Nanobody variants against the divalent cation tolerance protein CutA

A glutamine in a loop just beyond the end of a helix marked this site on CutA, a periplasmic divalent cation tolerance protein from Cytophagales. The structures were models, and every effect on binding was judged from how a computer prediction rated the interface, with nothing measured.

Target sequence: MVLIYVSLQKDAQASDVAELLLKSRLANHINIIHNIECMVYENDQITRSSETILLIKTKALLYKQIEEKLLNLQLQPAPKIFSAPMTQIEADYHDYLLKDTIKV

Starting nanobody: QVQLVESGGGLVQAGGSLRLSCAASGATSILTAYTWFRQAPGKEREFVAAVAVSDGLTTYLPSVKGRFTISRDNAKNTVYLQMSSLKPEDTAVYYCGGARVRSGSTTTRTSYWGQGTQVTVSS

Here is the predicted structure of the unmutated complex.
Amino acid sequence: MVLIYVSLQKDAQASDVAELLLKSRLANHINIIHNIECMVYENDQITRSSETILLIKTKALLYKQIEEKLLNLQLQPAPKIFSAPMTQIEADYHDYLLKDTIKV
Amino acid sequence: QVQLVESGGGLVQAGGSLRLSCAASGATSILTAYTWFRQAPGKEREFVAAVAVSDGLTTYLPSVKGRFTISRDNAKNTVYLQMSSLKPEDTAVYYCGGARVRSGSTTTRTSYWGQGTQVTVSS
């Protein structure tokens, strides 16, 4: 099980991307976090922007398929994507997250 | 090497239609998506549309959604941009692009570009 973090610069893209992944059965549950403040050090200044985050909880073996699908959409700007392992998951939630996802 | 050659540009009246073509040649099997970008005089290059090779999913610039359609001819290695309800603000050089998303220990992306074809929409 992995938690996949997807950062989108354009909030309007989030719902369509989440729907795509759910309809493709690549995940059963996606959280969308709107209006995240992003602060970066850039050109000797701190700059601020807004991001929207998808949290995707699914099988580890589906990470590459999700990454490739998202990158091949050619969203502008490109999404920023990484995953982290879920080391402990409550049993009923684990079964829920895996239900009806693509078999690997 | 991947080569992309655009054609089909020209002068058209506002409200008219035009179909752009992009012939892909060379090592085209490495491409995982095709794109159209455009650049108007004095402006930065702007994304217009994309189609993913593996599943045919399309992405559009919001201002062209419903007016433009990207498609791919599997047999000819050719990508099309069907443009309808054209407006003067659609005037630009249109570039065909290809993308390679390569999965490995780290994922890499490479972009390929054609020379562009001029589209001019008169009012």

Residues were numbered sequentially along each chain, not by an antibody scheme. The glutamine was target Gln74, and the helix before it carried Lys64, Glu67, Glu68, Lys69, Leu71, Asn72 and Leu73. A second target helix supplied Asp16, Glu19, Leu20, Lys23 and Ser24. Each variant was built from and compared with the template, the best design up to that point, beginning with the starting nanobody. Substitutions were always in the binder.

1. Ser105 to Gly and Arg109 to Lys, both in CDR3, gave lower predicted affinity. Ser105 had made no consistent target contact, while Arg109 had rested against target Leu71. The variant could not be placed reliably, so its new contacts were unknown. Lysine kept the charge and glycine may have loosened the loop, but the contacts did not explain the loss.

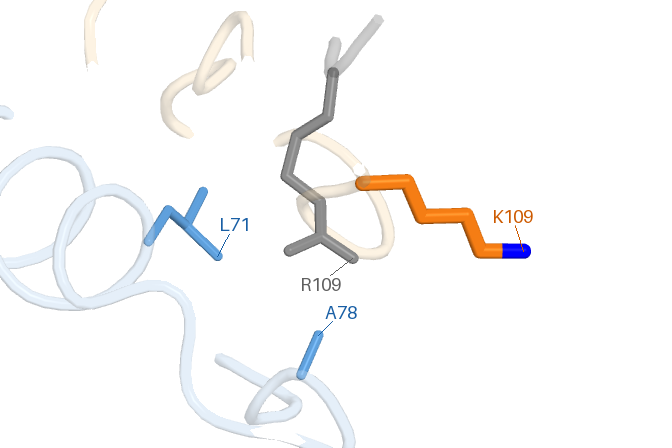
Arg109 to Lys overlaid near target Leu71 and Ala78, with the old side chain gray, the new one orange and target residues blue. Throughout, dashed lines are the polar contacts of just the one model drawn; only those that persist from model to model count as bonds in the text.

2. With Asp55 to Trp in CDR2 and Thr107 to Arg in CDR3, the variant was expected to be a much weaker binder. Asp55 had formed a salt bridge with target Lys69, and Thr107 had hydrogen-bonded to target Glu67. Tryptophan could not keep the salt bridge, and although arginine might in principle pair with glutamate, no dependable binding mode emerged.

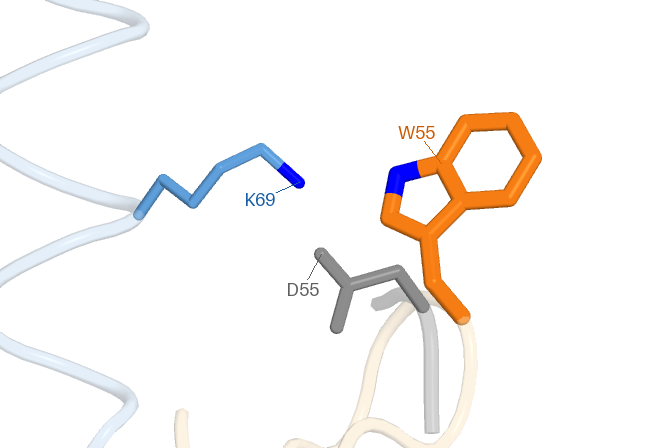
Asp55 to Trp overlaid beside target Lys69.

3. Thr35 to Ser in CDR1, Thr59 to Val in CDR2 and Arg109 to Gly were together predicted to be very harmful. The original residues had met target Gln74, the Leu73 backbone and Leu71, respectively. Valine lacked the hydroxyl with which Thr59 had bonded to that backbone, and the other substitutions removed packing surface. With the variant's position unresolved, any of these could have mattered.

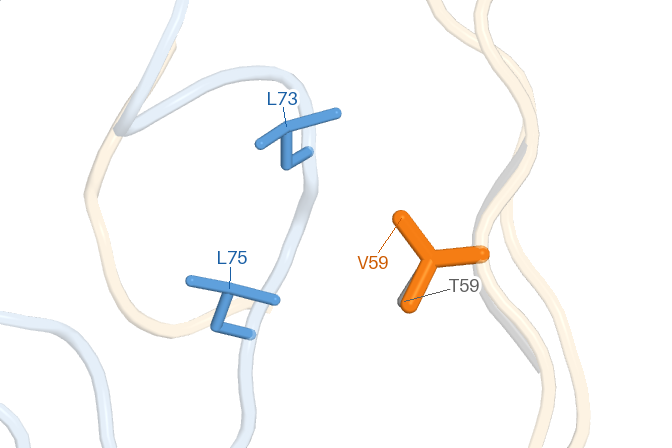
Thr59 to Val overlaid near target Leu73 and Leu75.

4. Asp55 to Glu with Thr107 to Asp was far inferior by the score, and the complex was poorly defined. Glutamate retained the charge that had paired with target Lys69 but lengthened its reach. Aspartate put a negative charge where threonine had bonded to target Glu67, making repulsion a plausible cause.

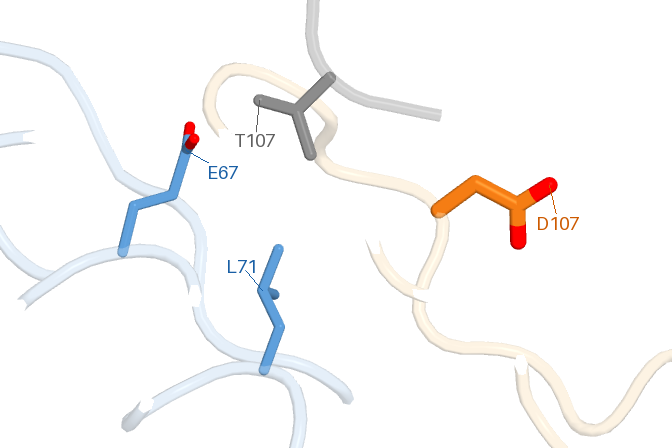
Thr107 to Asp overlaid near target Glu67 and Leu71.

5. Ala33 to Gln and Thr35 to Leu in CDR1, plus Ala99 to Glu in CDR3, were expected to reduce affinity sharply. Ala33 and Thr35 had lain against target Gln74, and Ala99 had grazed it. Larger side chains at all these positions may have crowded the glutamine, though no trustworthy arrangement was available to confirm a clash.

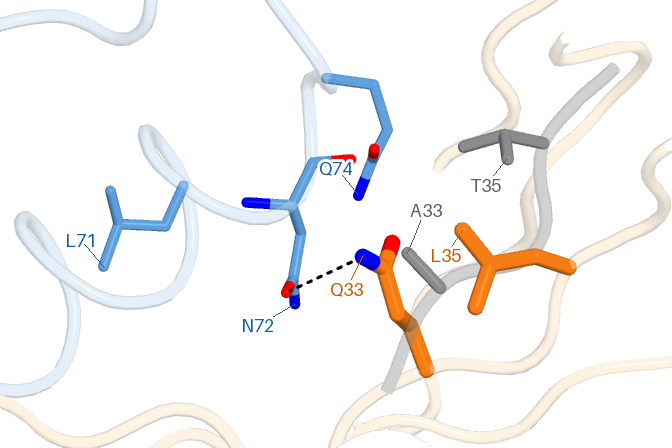
Ala33 to Gln and Thr35 to Leu with target Leu71, Asn72 and Gln74.

6. For Asp55 to Ser and Leu57 to Ala, both in CDR2, predicted affinity was much lower. Serine gave up the charge facing target Lys69, and alanine removed most of a side chain that had covered target Leu20 and Leu73. The variant did not dock convincingly, perhaps because the loop lost polar and hydrophobic support together.

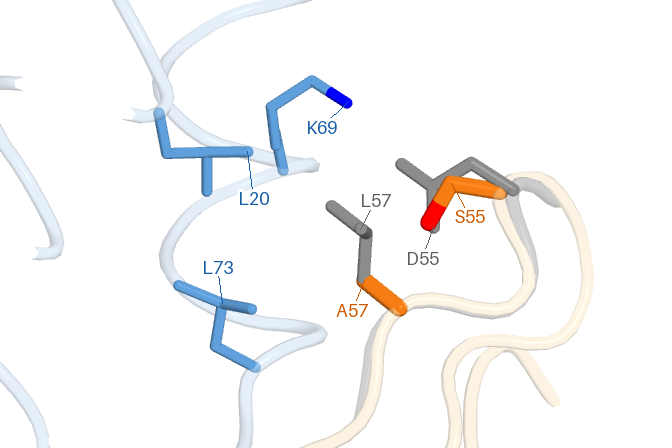
Leu57 to Ala and Asp55 to Ser overlaid near target Leu20, Lys69 and Leu73.

7. Ala50 to Val in CDR2 and Val101 to Ile in CDR3 made for a far weaker predicted binder. Ala50 had touched target Gln74, and Val101 had sat against target Leu71 and Asn72. Both substitutions added only modest hydrophobic bulk, yet the placement became uncertain. A close fit at either position could have accounted for this.

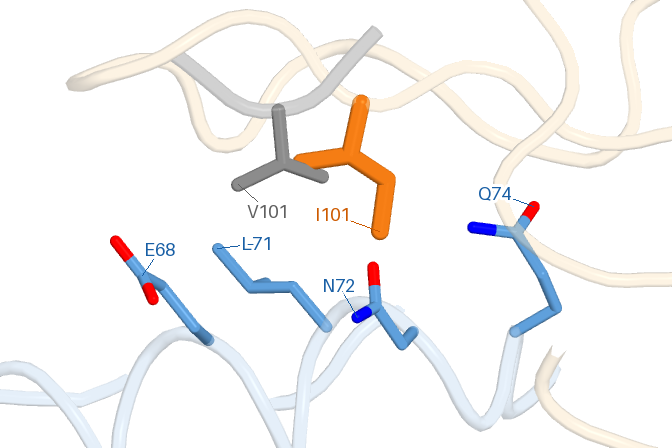
Val101 to Ile among target Glu68, Leu71, Asn72 and Gln74.

8. The CDR3 pair Ser103 to Gly and Arg109 to Thr was predicted to be strongly harmful, leaving no credible model of the complex. Ser103 had lain against target Lys64 and Glu68 and hydrogen-bonded to the latter. Glycine removed its hydroxyl and added flexibility, which may have unsettled the loop. The effect of the shorter threonine near target Leu71 could not be separated out.

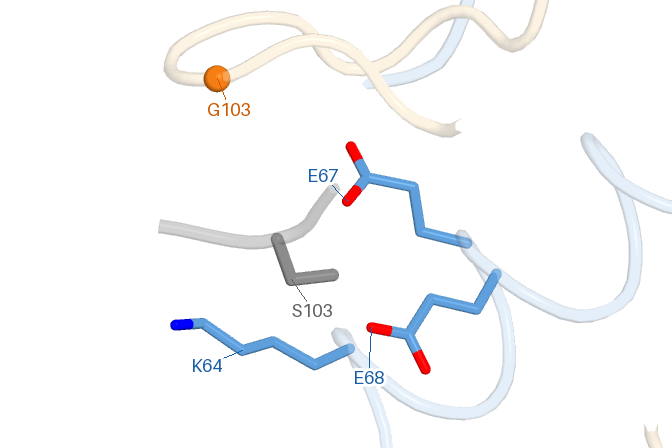
Ser103 to Gly overlaid near target Lys64, Glu67 and Glu68.

9. Combining Ala33 to Leu, Val101 to Leu and, in CDR3, Gly104 to His was expected to reduce affinity greatly. Ala33 had met target Gln74, Val101 had met Leu71 and Asn72, and the Gly104 backbone had bonded to target Lys64. The new contacts could not be established. As in variants 5 and 7, enlarging position 33 or 101 accompanied a loss, suggesting limited room, and histidine may also have disfavored a backbone shape open to glycine.

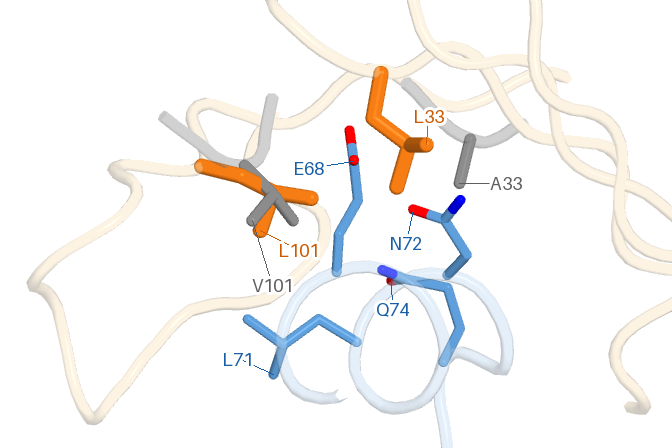
Val101 to Leu and Ala33 to Leu with target Glu68, Leu71, Asn72 and Gln74.

10. Asp55 to Gln, Thr107 to Met and Arg109 to Tyr produced a variant far inferior by the score. Glutamine could not form a salt bridge with target Lys69, and methionine had no hydroxyl for target Glu67. Tyrosine offered a ring toward target Leu71, but the binder's orientation was too uncertain to show whether they met.

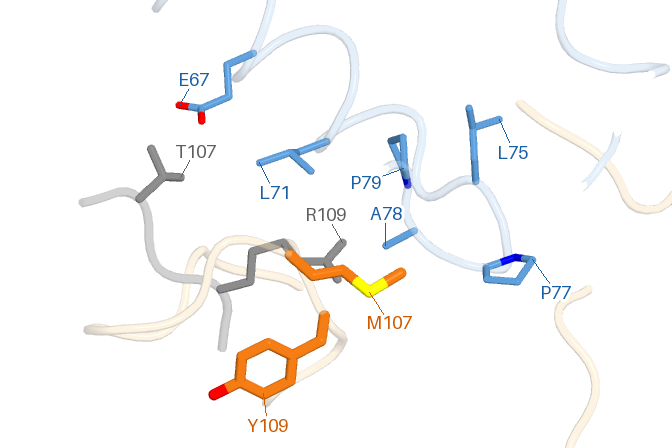
Thr107 to Met and Arg109 to Tyr overlaid near target Glu67, Leu71, Leu75 and Ala78.

11. Ala52 to Tyr in CDR2, Asp55 to Tyr and Arg109 to Trp lowered predicted affinity substantially. Large aromatics replaced residues that had contacted target Asn72, Lys69 and Leu71, respectively, and no reliable complex resulted. Removing Asp55 again coincided with a loss, so this variant said little about whether position 52 alone could accept a ring.

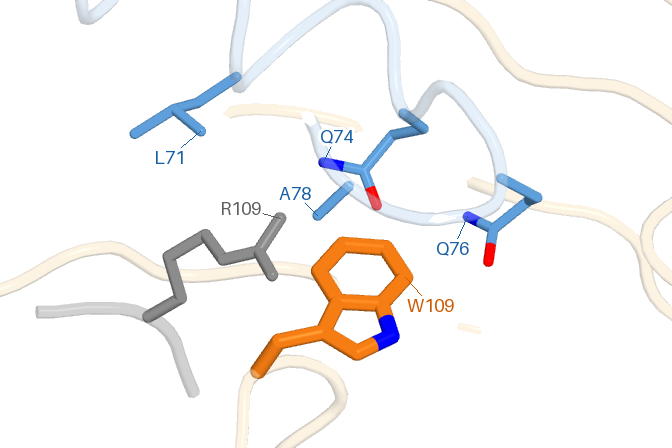
Arg109 to Trp overlaid near target Leu71, Gln74, Gln76 and Ala78.

12. The variant carrying Leu57 to Phe, Ala99 to Ser and Thr107 to Tyr was expected to be a much weaker binder. Phenylalanine kept the hydrophobic character suited to target Leu20 and Leu73 but changed the shape, and serine added polarity near target Gln74. Tyrosine would have held its hydroxyl much farther out than the threonine that bonded to target Glu67. The model was too uncertain to distinguish these possible causes.

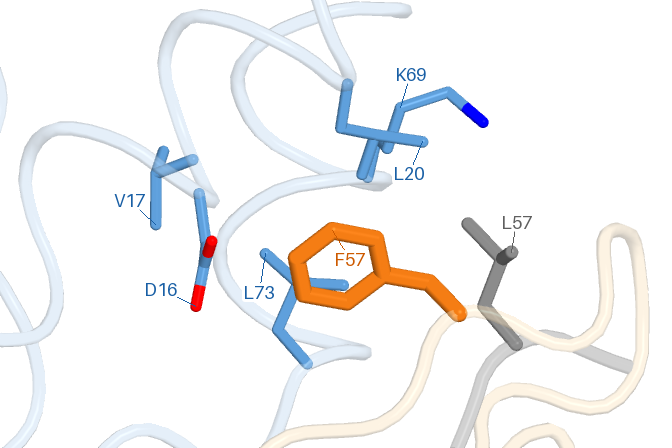
Leu57 to Phe with target Asp16, Leu20, Lys69 and Leu73.

13. Leu57 to Asp together with Gly104 to Asp was predicted to be very harmful, and no well-supported placement was found. The first put a charge where leucine had covered target Leu20 and Leu73, probably a poor match for that nonpolar surface. The second added an acid where the glycine backbone had bonded to target Lys64, on a helix that already carried Glu67 and Glu68.

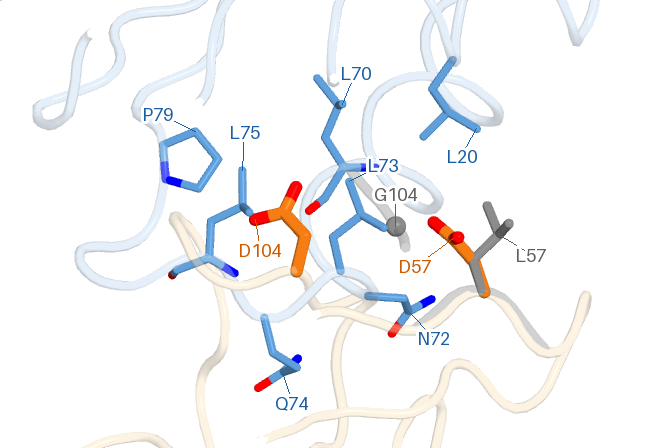
Leu57 to Asp and Gly104 to Asp in an overlay with target Leu20, Asn72, Leu73 and Gln74.

14. With Ala50 to Asn and Arg109 to Val, predicted affinity was much higher, and the binder shifted on the target. Whereas Ala50 had touched target Gln74, Asn50 lay against Leu73 and hydrogen-bonded to the backbone of Asn72 and Leu73. An amide suits the end of a helix, where backbone carbonyls often lack partners. Val109 maintained the contact with target Leu71.

Elsewhere, binder Thr35 exchanged packing for a hydrogen bond to Gln74, framework Phe37 reached Gln74, and the Thr32 backbone bonded to Asn72. Binder Ala33 left Gln74, and Phe47 left target Gln76. The gain may have come from this reseating as a whole, and neither substitution was tested alone. Both were carried into the new template.

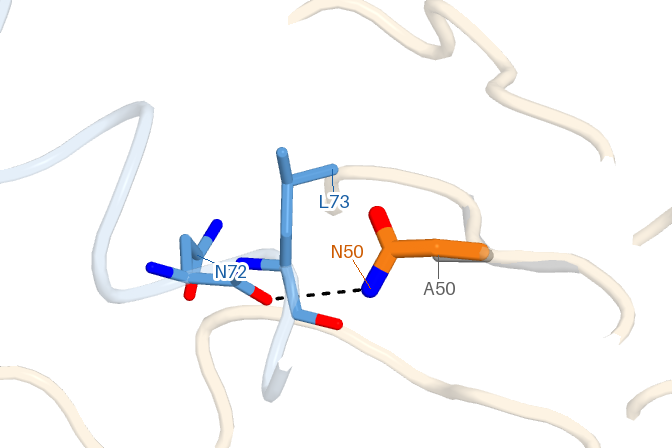
Ala50 to Asn overlaid beside target Asn72 and Leu73.

15. Thr32 to Ala in CDR1, Ala52 to Phe and Val109 to Arg were jointly expected to enhance affinity. Ala52 had only skimmed target Lys69 and Asn72, whereas Phe52 pressed against both and reached Leu20 and Leu73. A ring suited those leucines and the aliphatic stem of the lysine, making it a plausible, unisolated source of the gain. The similar tyrosine in variant 11 had come with a different template and without Asp55.

Ala32 kept contact with Asn72 but lost the threonine's hydrogen bonds, and the restored Arg109 hardly reached Leu71. Binder Val101 and Ser103 gained backbone hydrogen bonds to target Asn72 and Glu68, respectively, while binder Gly98 lost one to Gln74. This variant became the template.

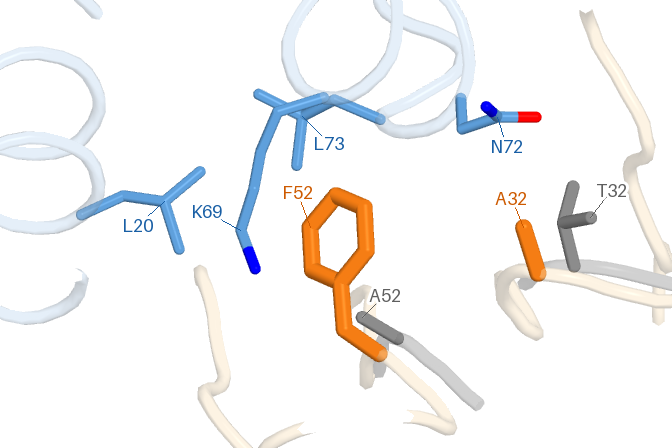
Ala52 to Phe and Thr32 to Ala with target Leu20, Lys69, Asn72 and Leu73.

16. Thr59 to Gly and Ser103 to Leu proved far inferior by the score. Glycine abandoned the threonine's contact with target Leu73. Leu103 lay against target Lys64, Glu67 and Glu68 and made backbone hydrogen bonds, but lost the serine's bond to Glu67. Binder Thr35 also lost its hydrogen bond to Gln74, and Asn50 its bonds to the target backbone. A new salt bridge from binder Glu44 to target Lys10 evidently did not compensate. As in variant 8, position 103 had lost a hydroxyl suited to its acidic neighbors, which may have contributed. The template was unchanged.

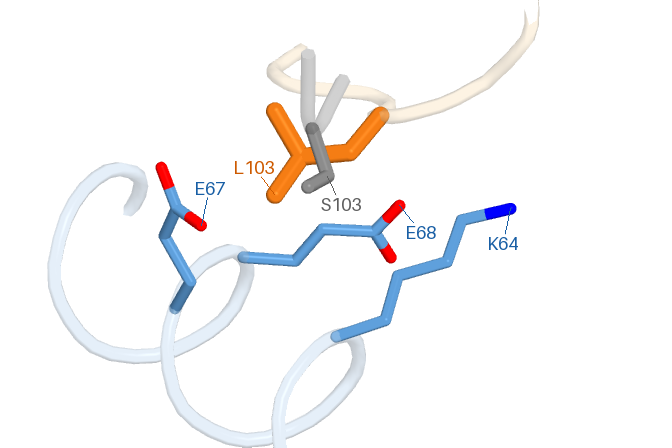
Ser103 to Leu against target Lys64, Glu67 and Glu68.

17. Asn50 to Ala and Ser54 to Asn, both in CDR2, gave a stronger predicted binder. Ala50 surrendered the bonds to the target backbone and only brushed Leu73, while Asn54, like the serine, scarcely met target Lys69. These contacts did not explain the gain.

Elsewhere, the backbones of binder Gly98 and Arg100 bonded to target Gln74 and Asn72, respectively, and framework Trp113 reached Gln74. Binder Ala32 and Phe52 lost contact with Asn72, and Thr59 with Leu73. The smaller residue at position 50 may have let CDR3 settle closer, and Asn50 was evidently dispensable in this setting. Both substitutions were kept.

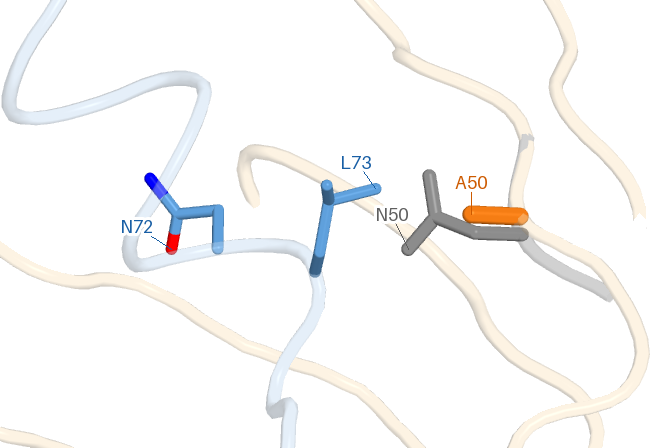
Asn50 to Ala beside target Asn72 and Leu73.

Variant 17 was the best design overall, with a confidently modelled interface and far higher predicted affinity than the start. Positions 50 and 109 had reverted, leaving Thr32 to Ala, Ala52 to Phe and Ser54 to Asn as the net substitutions.

Final nanobody: QVQLVESGGGLVQAGGSLRLSCAASGATSILAAYTWFRQAPGKEREFVAAVFVNDGLTTYLPSVKGRFTISRDNAKNTVYLQMSSLKPEDTAVYYCGGARVRSGSTTTRTSYWGQGTQVTVSS

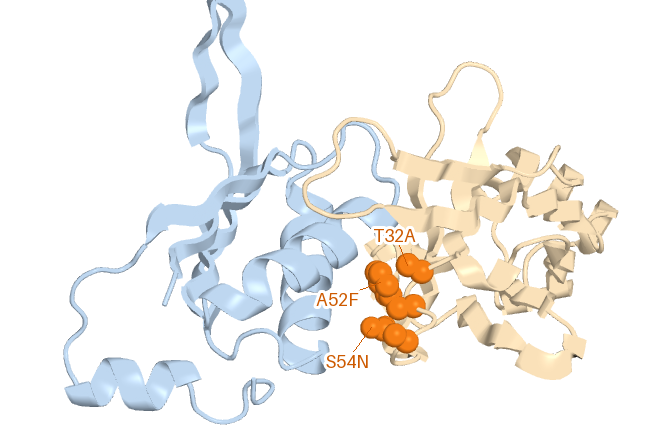
The final complex, with the target pale blue, the binder pale orange and side chains differing from the start shown as orange spheres.

The predictions favored a binder that enclosed target Asn72 and Gln74. Binder Thr35 offered Gln74 a hydroxyl, framework Phe37 and Trp113 lay against it, and the backbone of Gly98, Arg100 and Val101 hydrogen-bonded to one or the other amide. Compact side chains at binder positions 33, 99 and 101 suited this center.

The nonpolar target surface favored hydrophobic partners: binder Phe52 against Leu20 and Leu73, Leu57 against Leu20, and Phe47 against Leu73 and Leu75. Charged target residues were matched by binder Asp55 at Lys69, a small hydroxyl at position 103 facing Glu67, and framework Lys65 at Asp16 and Glu19.

The predictions argued against crowding the center, replacing binder Asp55, Leu57, Ser103 or Thr107, and placing acids near target Glu67 or the leucine patch. Because substitutions always came in combination, these remained inferred preferences for each position.